The target is Cupin, from Burkholderiales: MALDHLLPGQTQALVPEGPLPTEFESRALFKGEDLEVMLLLMPEGRRMLDHRVDGEITMQCIKGCVDVISHALGEPDPRPKARLTEGELMYLQRGEPHQLLAVVGSVVLLTIALRKN

The starting binder is a nanobody, numbered sequentially along its chain: QVQLQESGGGLVQAGGSLRLSCAASERTFSLLDIGWYRQAPGKEREFVATILRNGKPLYADSVKGRFTISRDNAKNTVYLQMNSLKPEDTAVYYCAAEDTRPGRYKDYWGQGTQVTVSS

All structures and binding outcomes here are computed predictions, and none comes from an experiment.

Problem: In the starting binder, Arg53 of CDR2 forms a salt bridge with target Glu88, and Thr100 of CDR3 rests against target Arg83. What do the substitutions R53Q and T100N do?

Solution: Predicted affinity decreases sharply, and the variant has no reliable modelled position on the target. Glutamine lacks the charge to pair with Glu88, and asparagine lacks threonine's methyl group, so either could contribute. The starting design remains the parent, the best design so far, from which the next variant is made.

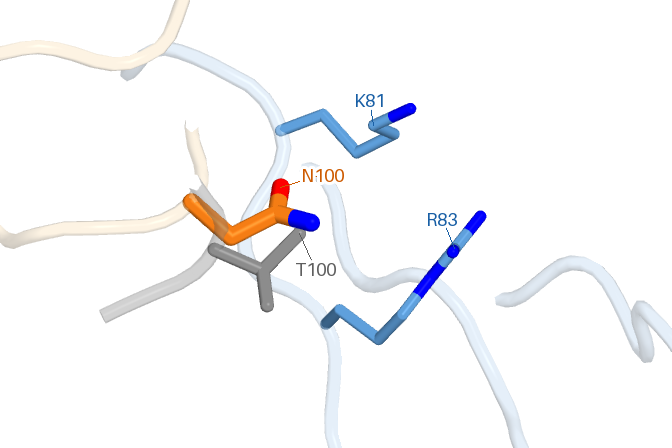
Binder substitution T100N is shown near target Lys81 and Arg83, with the old side chain gray, the new one orange and target residues blue. Dashes in these pictures mark polar contacts in a single prediction; a bond that most other predictions lack is treated as absent in the text.

Problem: Binder Lys56, in CDR2, pairs with the negative charge of target Glu86. What happens when K56N is combined with T100D, beside target Arg83?

Solution: The pair is predicted to be very harmful, and the parent stays. No clear binding arrangement emerges. Aspartate might seem a natural partner for arginine, but any attraction apparently fails to make up for removing the lysine's salt bridge and the threonine's packing.

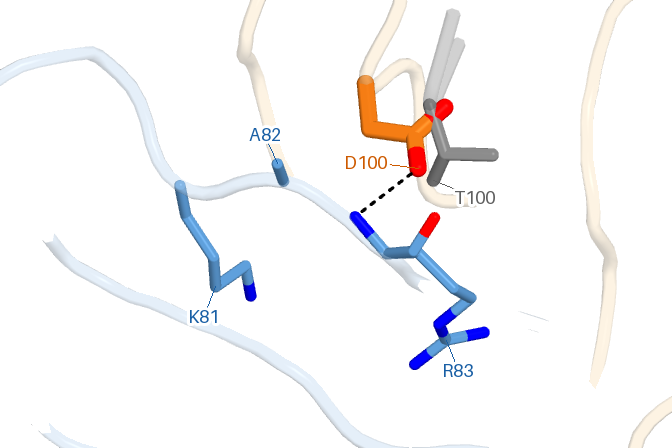
Binder substitution T100D is shown with target Lys81, Ala82 and Arg83.

Problem: Binder Tyr105, in CDR3, lies against target Lys81 and hydrogen-bonds to it, while binder Thr100 touches target Arg83. How does a variant with T100P and Y105F fare?

Solution: It is a poorer predicted binder and is set aside. Its contacts are uncertain. Phenylalanine keeps the ring but loses the hydrogen-bonding hydroxyl, while proline restricts the backbone and removes its amide hydrogen. Either might unsettle CDR3.

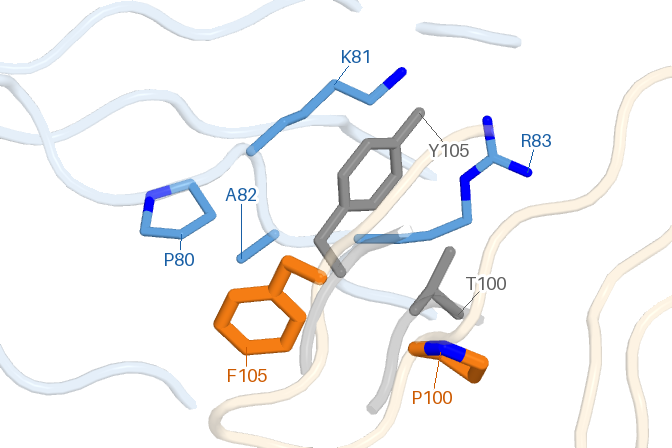
Binder substitutions Y105F and T100P appear with target Pro80, Lys81, Ala82 and Arg83.

Problem: Binder Asp33, in CDR1, makes a salt bridge to Arg83 on a target strand. What follows from D33E together with Y105Q, which replaces the ring beside target Lys81?

Solution: These substitutions are predicted to diminish binding, so neither is kept. The variant cannot be placed with confidence. Glutamate preserves the charge but may reach too far for the same pairing, and glutamine offers hydrogen bonds without a broad aromatic face.

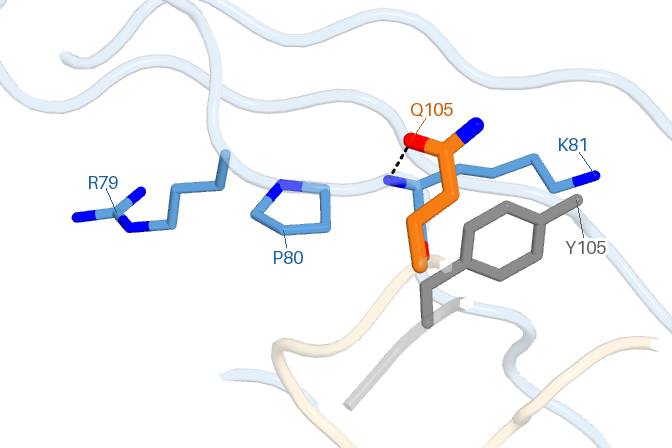
Binder substitution Y105Q is drawn beside target Arg79, Pro80 and Lys81.

Problem: Binder Glu98, in CDR3, also forms a salt bridge with target Arg83, as binder Arg53 does with target Glu88. What is the effect of R53N and E98D?

Solution: Predicted affinity decreases greatly, leaving the parent in place. The model settles on no dependable complex. Both side chains become shorter and position 53 loses its charge, so they may no longer engage their partners, although their effects cannot be separated.

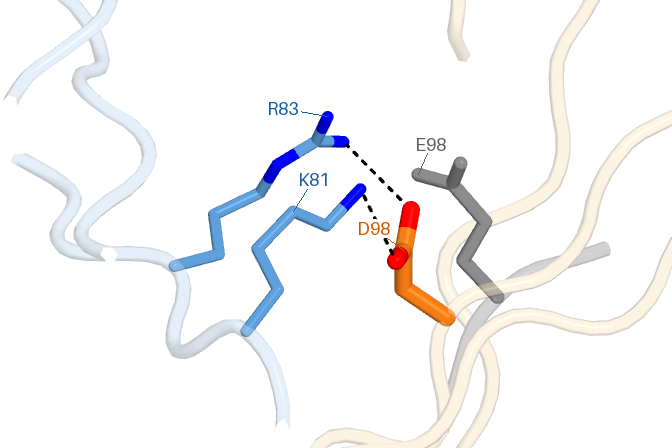
Binder substitution E98D is shown with target Lys81 and Arg83.

Problem: D33P and R53V replace the binder's charged partners for target Arg83 and Glu88, respectively. How does this variant compare with the parent?

Solution: It is a far poorer predicted binder and is dropped. Its orientation on the target is unresolved. Neither nonpolar side chain can form a salt bridge, which plausibly suits this charged surface badly, and proline may also distort CDR1.

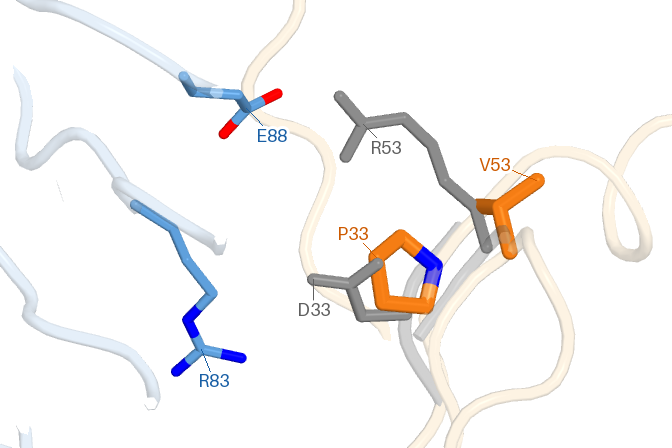
Binder substitutions D33P and R53V are overlaid on the parent's pose, with target Arg83 and Glu88.

Problem: Binder Leu52, in CDR2, sits against target Thr85, and binder Tyr105 against target Lys81. What comes of making both acidic with L52D and Y105E?

Solution: The combination is predicted to diminish binding severely, and the parent is retained. No trustworthy contacts can be read. Although glutamate could in principle attract Lys81, both substitutions trade packing surface for charges that are costly to remove from water, a likely source of the loss.

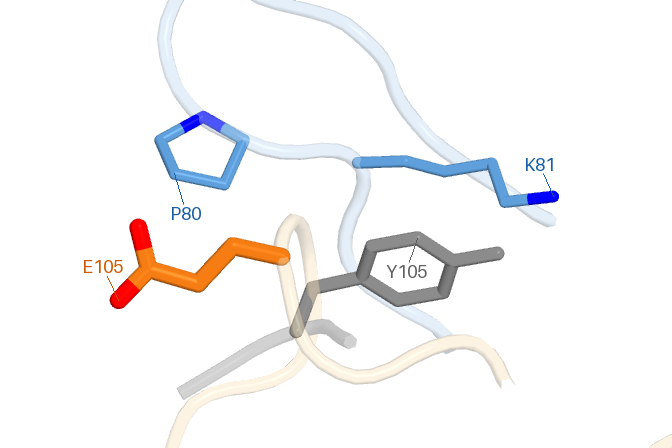
Binder substitution Y105E is laid onto the parent's pose beside target Pro80 and Lys81.

Problem: Neither Pro102 nor Asp107, both in the binder's CDR3, touches the target consistently. What do P102Y and D107T do?

Solution: Predicted affinity increases, and this variant becomes the parent. Tyr102 now leans on target Ala82, while Thr107 makes no lasting contact. Binder Tyr105 exchanges its hydrogen bond to target Lys81 for one to target Asp67 and gains packing against target Pro80 and Ala82. Elsewhere, binder Leu58 and Asp61 lose their packing against target Val104 and Glu44, respectively. The new ring and a freer backbone may help CDR3 settle along the strand, though D107T could contribute indirectly.

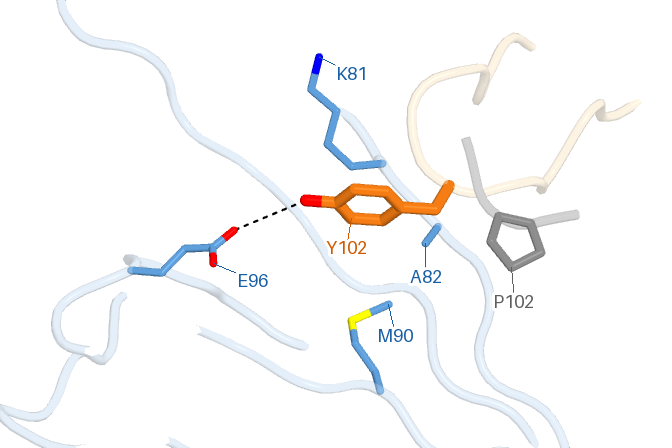
Binder substitution P102Y appears with target Lys81, Ala82, Met90 and Glu96.

Problem: In the new parent, Glu98 pairs with target Arg83 and Tyr102 contacts target Ala82. What happens with E98Q and the reversion Y102P?

Solution: Together they are predicted to be highly harmful, and the parent is unchanged. No convincing complex forms in the model. Restoring proline removes the ring and may undo the loop's fit, but this variant cannot distinguish that from the effect of neutralizing position 98.

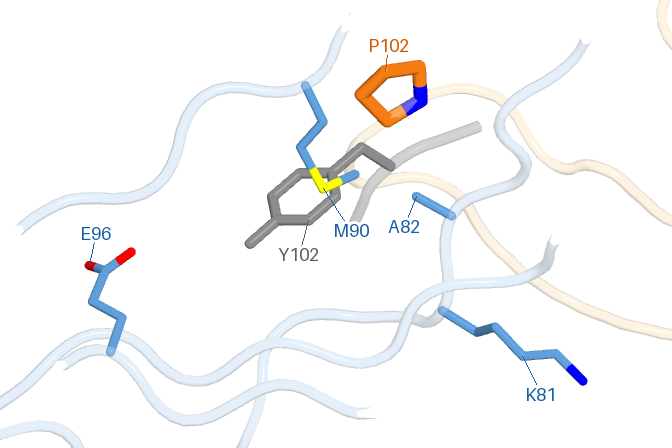
Binder substitution Y102P is drawn with target Lys81, Ala82, Met90 and Glu96.

Problem: Binder Gly103, in CDR3, grazes target Lys81. Binder Tyr105 hydrogen-bonds to target Asp67 and Arg83 and covers target Pro80, Lys81 and Ala82. How do G103I and Y105H affect the design?

Solution: The variant is a much poorer predicted binder and is discarded. Its placement is uncertain. Branched isoleucine may prevent a backbone shape that glycine allows, and histidine offers a smaller, more polar ring for packing.

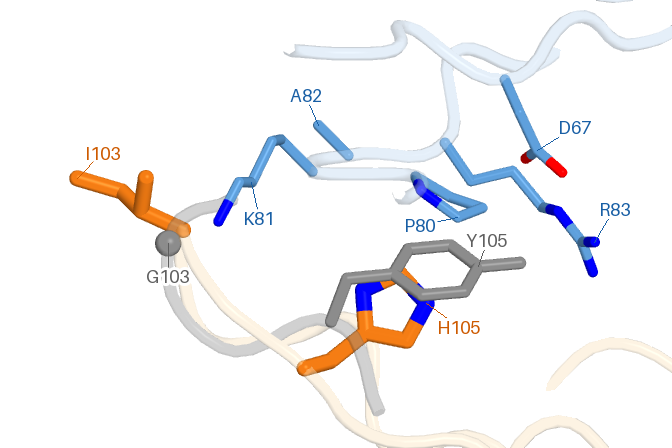
Binder substitutions Y105H and G103I are superimposed on the parent's pose, with target Asp67, Pro80, Lys81, Ala82 and Arg83.

Problem: E98Y replaces the binder glutamate paired with target Arg83, and G103Y replaces the glycine skimming target Lys81. What do these added rings do?

Solution: They are predicted to diminish binding greatly and are not carried forward. With no well-defined complex, the cause is unclear, but bulky rings at these positions could crowd CDR3 or hold it away from the target strand.

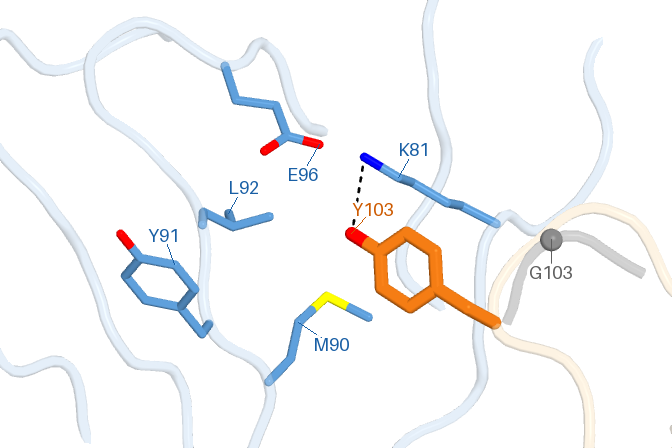
Binder substitution G103Y is shown with target Lys81, Met90, Tyr91, Leu92 and Glu96.

Problem: Binder Arg104, in CDR3, has no persistent target partner, whereas its neighbor Tyr105 lies across target Pro80 to Ala82. What results from R104W and Y105V?

Solution: Predicted affinity decreases steeply, so the parent stands. The new contacts cannot be assigned reliably. Valine is probably too short to cover the tyrosine's patch, and tryptophan next door evidently does not rescue the variant.

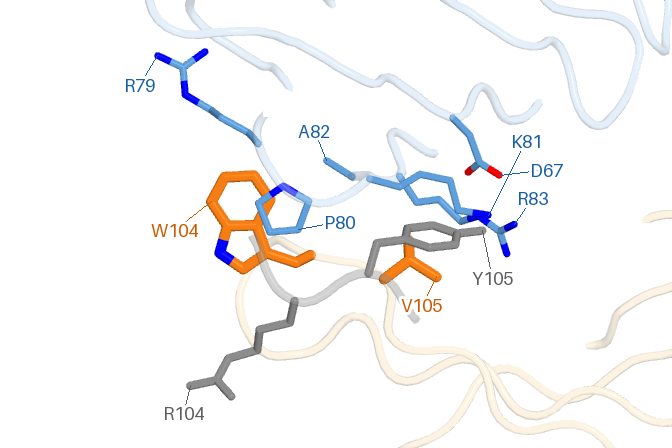
Binder substitutions Y105V and R104W appear with target Asp67, Arg79, Pro80, Lys81, Ala82 and Arg83.

Problem: Binder Glu98 forms a salt bridge with target Arg83, and binder Tyr105 combines packing with hydrogen bonds to target Asp67 and Arg83. What is the effect of E98Q with Y105W?

Solution: The pair is predicted to boost binding greatly, and both substitutions join the parent. Trp105 spreads over target Asp67, Pro80, Lys81, Ala82 and Arg83, while Gln98 only brushes Arg83. Binder Leu58 regains contact with target Val104. The larger ring probably supplies enough packing to outweigh the lost polar contacts. The salt bridge from position 98 is dispensable in this setting, but whether E98Q itself helps is unknown.

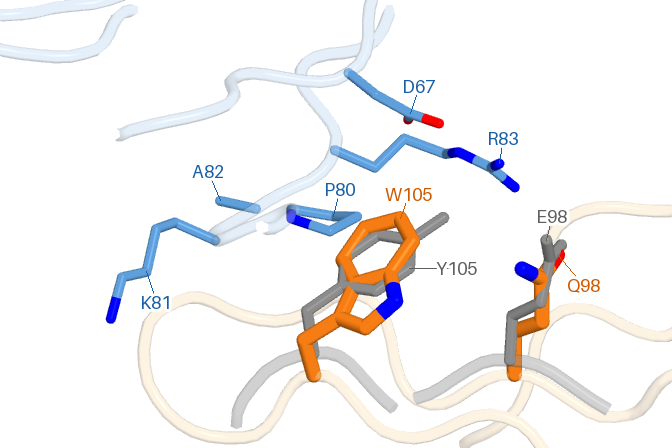
Binder substitutions Y105W and E98Q are drawn with target Asp67, Pro80, Lys81, Ala82 and Arg83.

Problem: In the binder's CDR2, Asn54 makes no regular contact, while Leu58 nestles against target Cys65 and Val104. How does a variant with N54V and L58V fare?

Solution: It is a poorer predicted binder, and the parent is kept. Val58 still reaches Val104 but loses Cys65, and Val54 finds no steady partner. Leucine's extra length seems useful for spanning this hydrophobic patch, although an indirect cost of N54V remains possible.

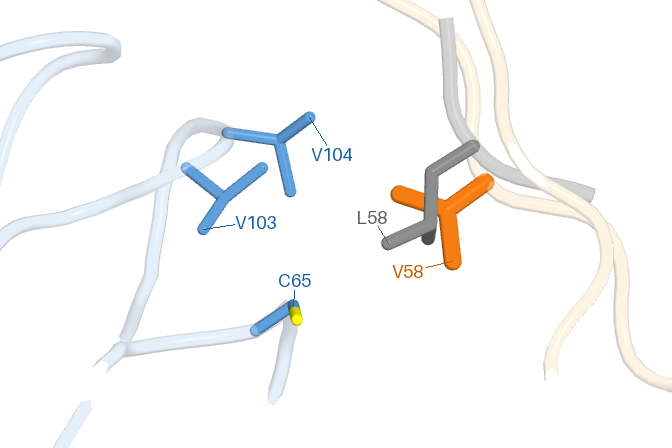
Binder substitution L58V is shown beside target Cys65, Val103 and Val104.

Problem: Binder Leu52 touches target Thr85, and binder Trp105 covers target Asp67 and Pro80 through Arg83. What do L52N and W105Y do?

Solution: They are predicted to be very harmful, and neither is adopted. The binding geometry is left in doubt. Tyrosine served in earlier parents but offers less surface than tryptophan, and polar asparagine may give up leucine's packing at the same time.

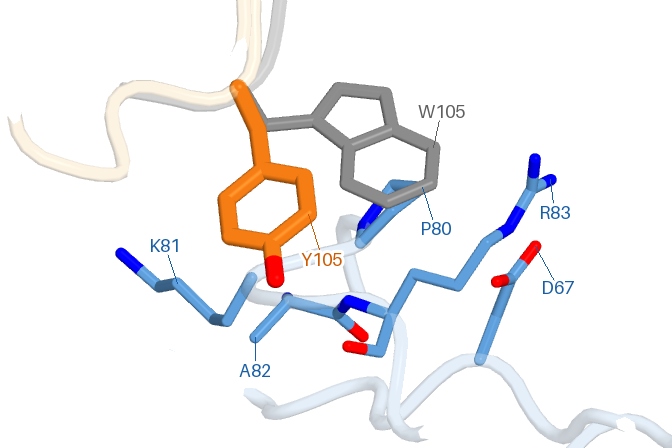
Binder substitution W105Y is overlaid on the parent's pose, with target Asp67, Pro80, Lys81, Ala82 and Arg83.

Problem: Binder Asp33 still pairs with target Arg83, while binder Arg101, in CDR3, makes only glancing contact with target Lys81. What follows from D33H and R101W?

Solution: A large decrease in predicted affinity leaves the parent as it is. No credible placement is found. Histidine cannot supply the negative charge that complements Arg83, a plausible cause, though the bulky tryptophan may also disturb CDR3.

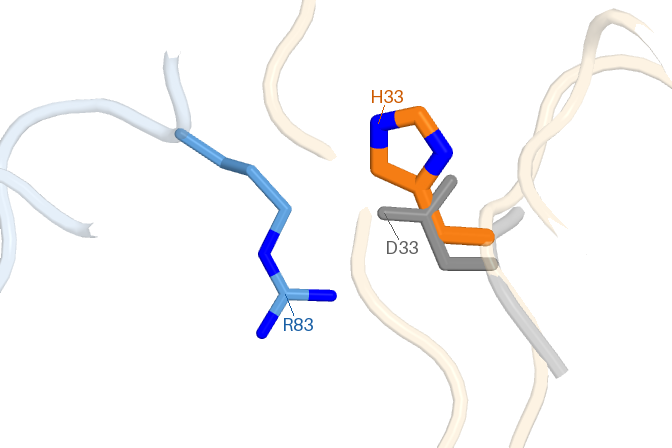
Binder substitution D33H is drawn with target Arg83.

Problem: Binder Thr100 now both rests against target Arg83 and shares a backbone-to-backbone hydrogen bond with it, while binder Arg101 lightly touches target Lys81. What happens with T100E and R101E?

Solution: The variant is a far poorer predicted binder and goes no further. Its interface cannot be modelled with confidence. Acidic residues might be expected to suit this basic stretch, but threonine's compact fit and the loop's shape may matter more than overall charge.

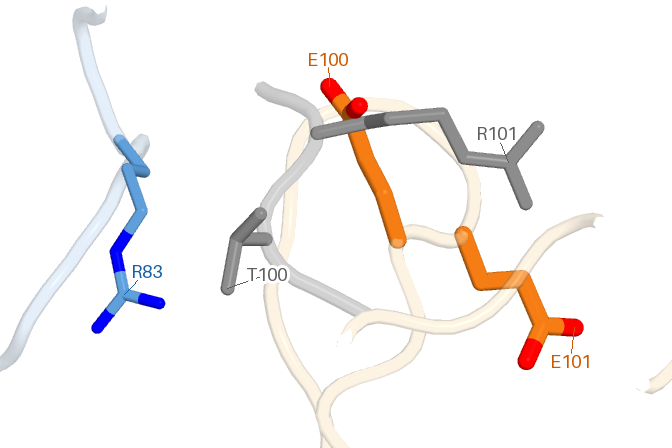
Binder substitutions T100E and R101E are laid onto the parent's pose near target Arg83.

Problem: Binder Tyr102 lies against target Lys81 and Ala82, and the backbone of binder Gly103 hydrogen-bonds to that of Lys81. How do Y102H and G103F affect the design?

Solution: They are predicted to diminish binding, so the parent holds. His102 merely grazes Lys81, and Phe103 makes only faint contact with target Pro80 and Lys81. The backbone hydrogen bonds from binder positions 100 and 103 disappear. In exchange, binder Gln98 hydrogen-bonds to target Arg83, and binder Arg104 forms a salt bridge with target Glu75 and leans on target Arg79. These side-chain gains apparently do not replace the close fit along the strand.

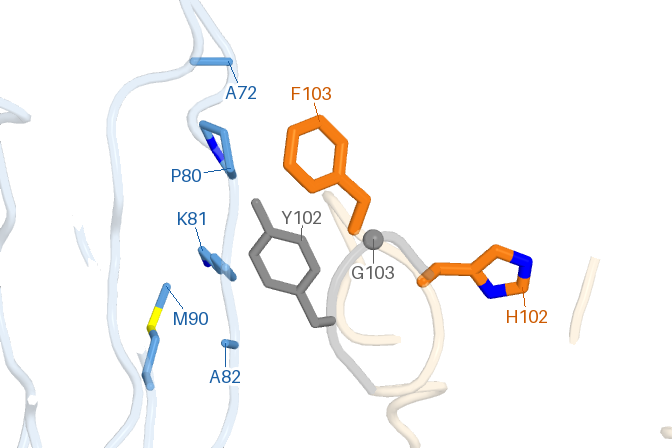
Binder substitutions G103F and Y102H appear with target Ala72, Pro80, Lys81, Ala82 and Met90.

The best design overall carries E98Q, P102Y, Y105W and D107T. It is a far better predicted binder than the start, and its interface is modelled with moderate confidence.

Its sequence is: QVQLQESGGGLVQAGGSLRLSCAASERTFSLLDIGWYRQAPGKEREFVATILRNGKPLYADSVKGRFTISRDNAKNTVYLQMNSLKPEDTAVYYCAAQDTRYGRWKTYWGQGTQVTVSS

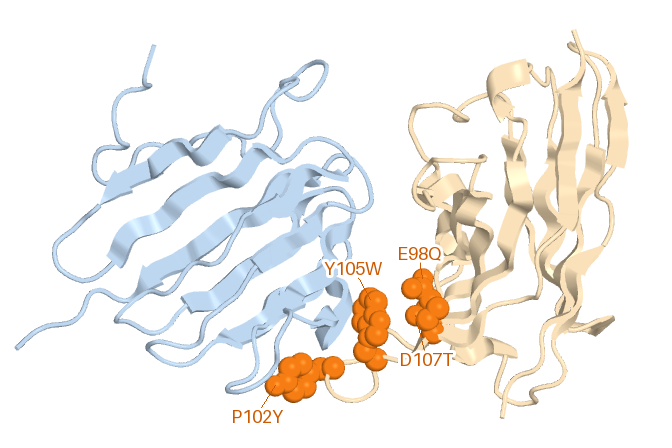
The final complex is shown with the target pale blue, the binder pale orange and side chains that differ from the start as orange spheres.

The predictions favor a binder whose CDR3 lies closely along the target strand from Pro80 to Arg83. They favor a broad aromatic side chain at binder position 105, with tryptophan in the best design, and tyrosine at 102 against target Lys81 and Ala82. Compact Thr100 and Gly103 in the binder supply backbone hydrogen bonds to the same strand.

Around that loop, the favored design keeps acidic Asp33 opposite target Arg83 and basic Lys56 opposite target Glu86. Its hydrophobic Leu52 meets target Thr85, Leu58 spans target Cys65 and Val104, and framework Phe47 rests on target Val103. Binder position 98 need not be acidic alongside Trp105. Binder Arg53 no longer shows its salt bridge, although every variant replacing it is a much poorer predicted binder.

Because the substitutions come in pairs, advice on any single position is an inference. With that limit, the predictions argue against shrinking the binder's ring at 105, adding bulk at 103, replacing Asp33 or Thr100, shortening the contact leucines or making them polar, and trading close packing for charge simply because an opposite charge lies nearby.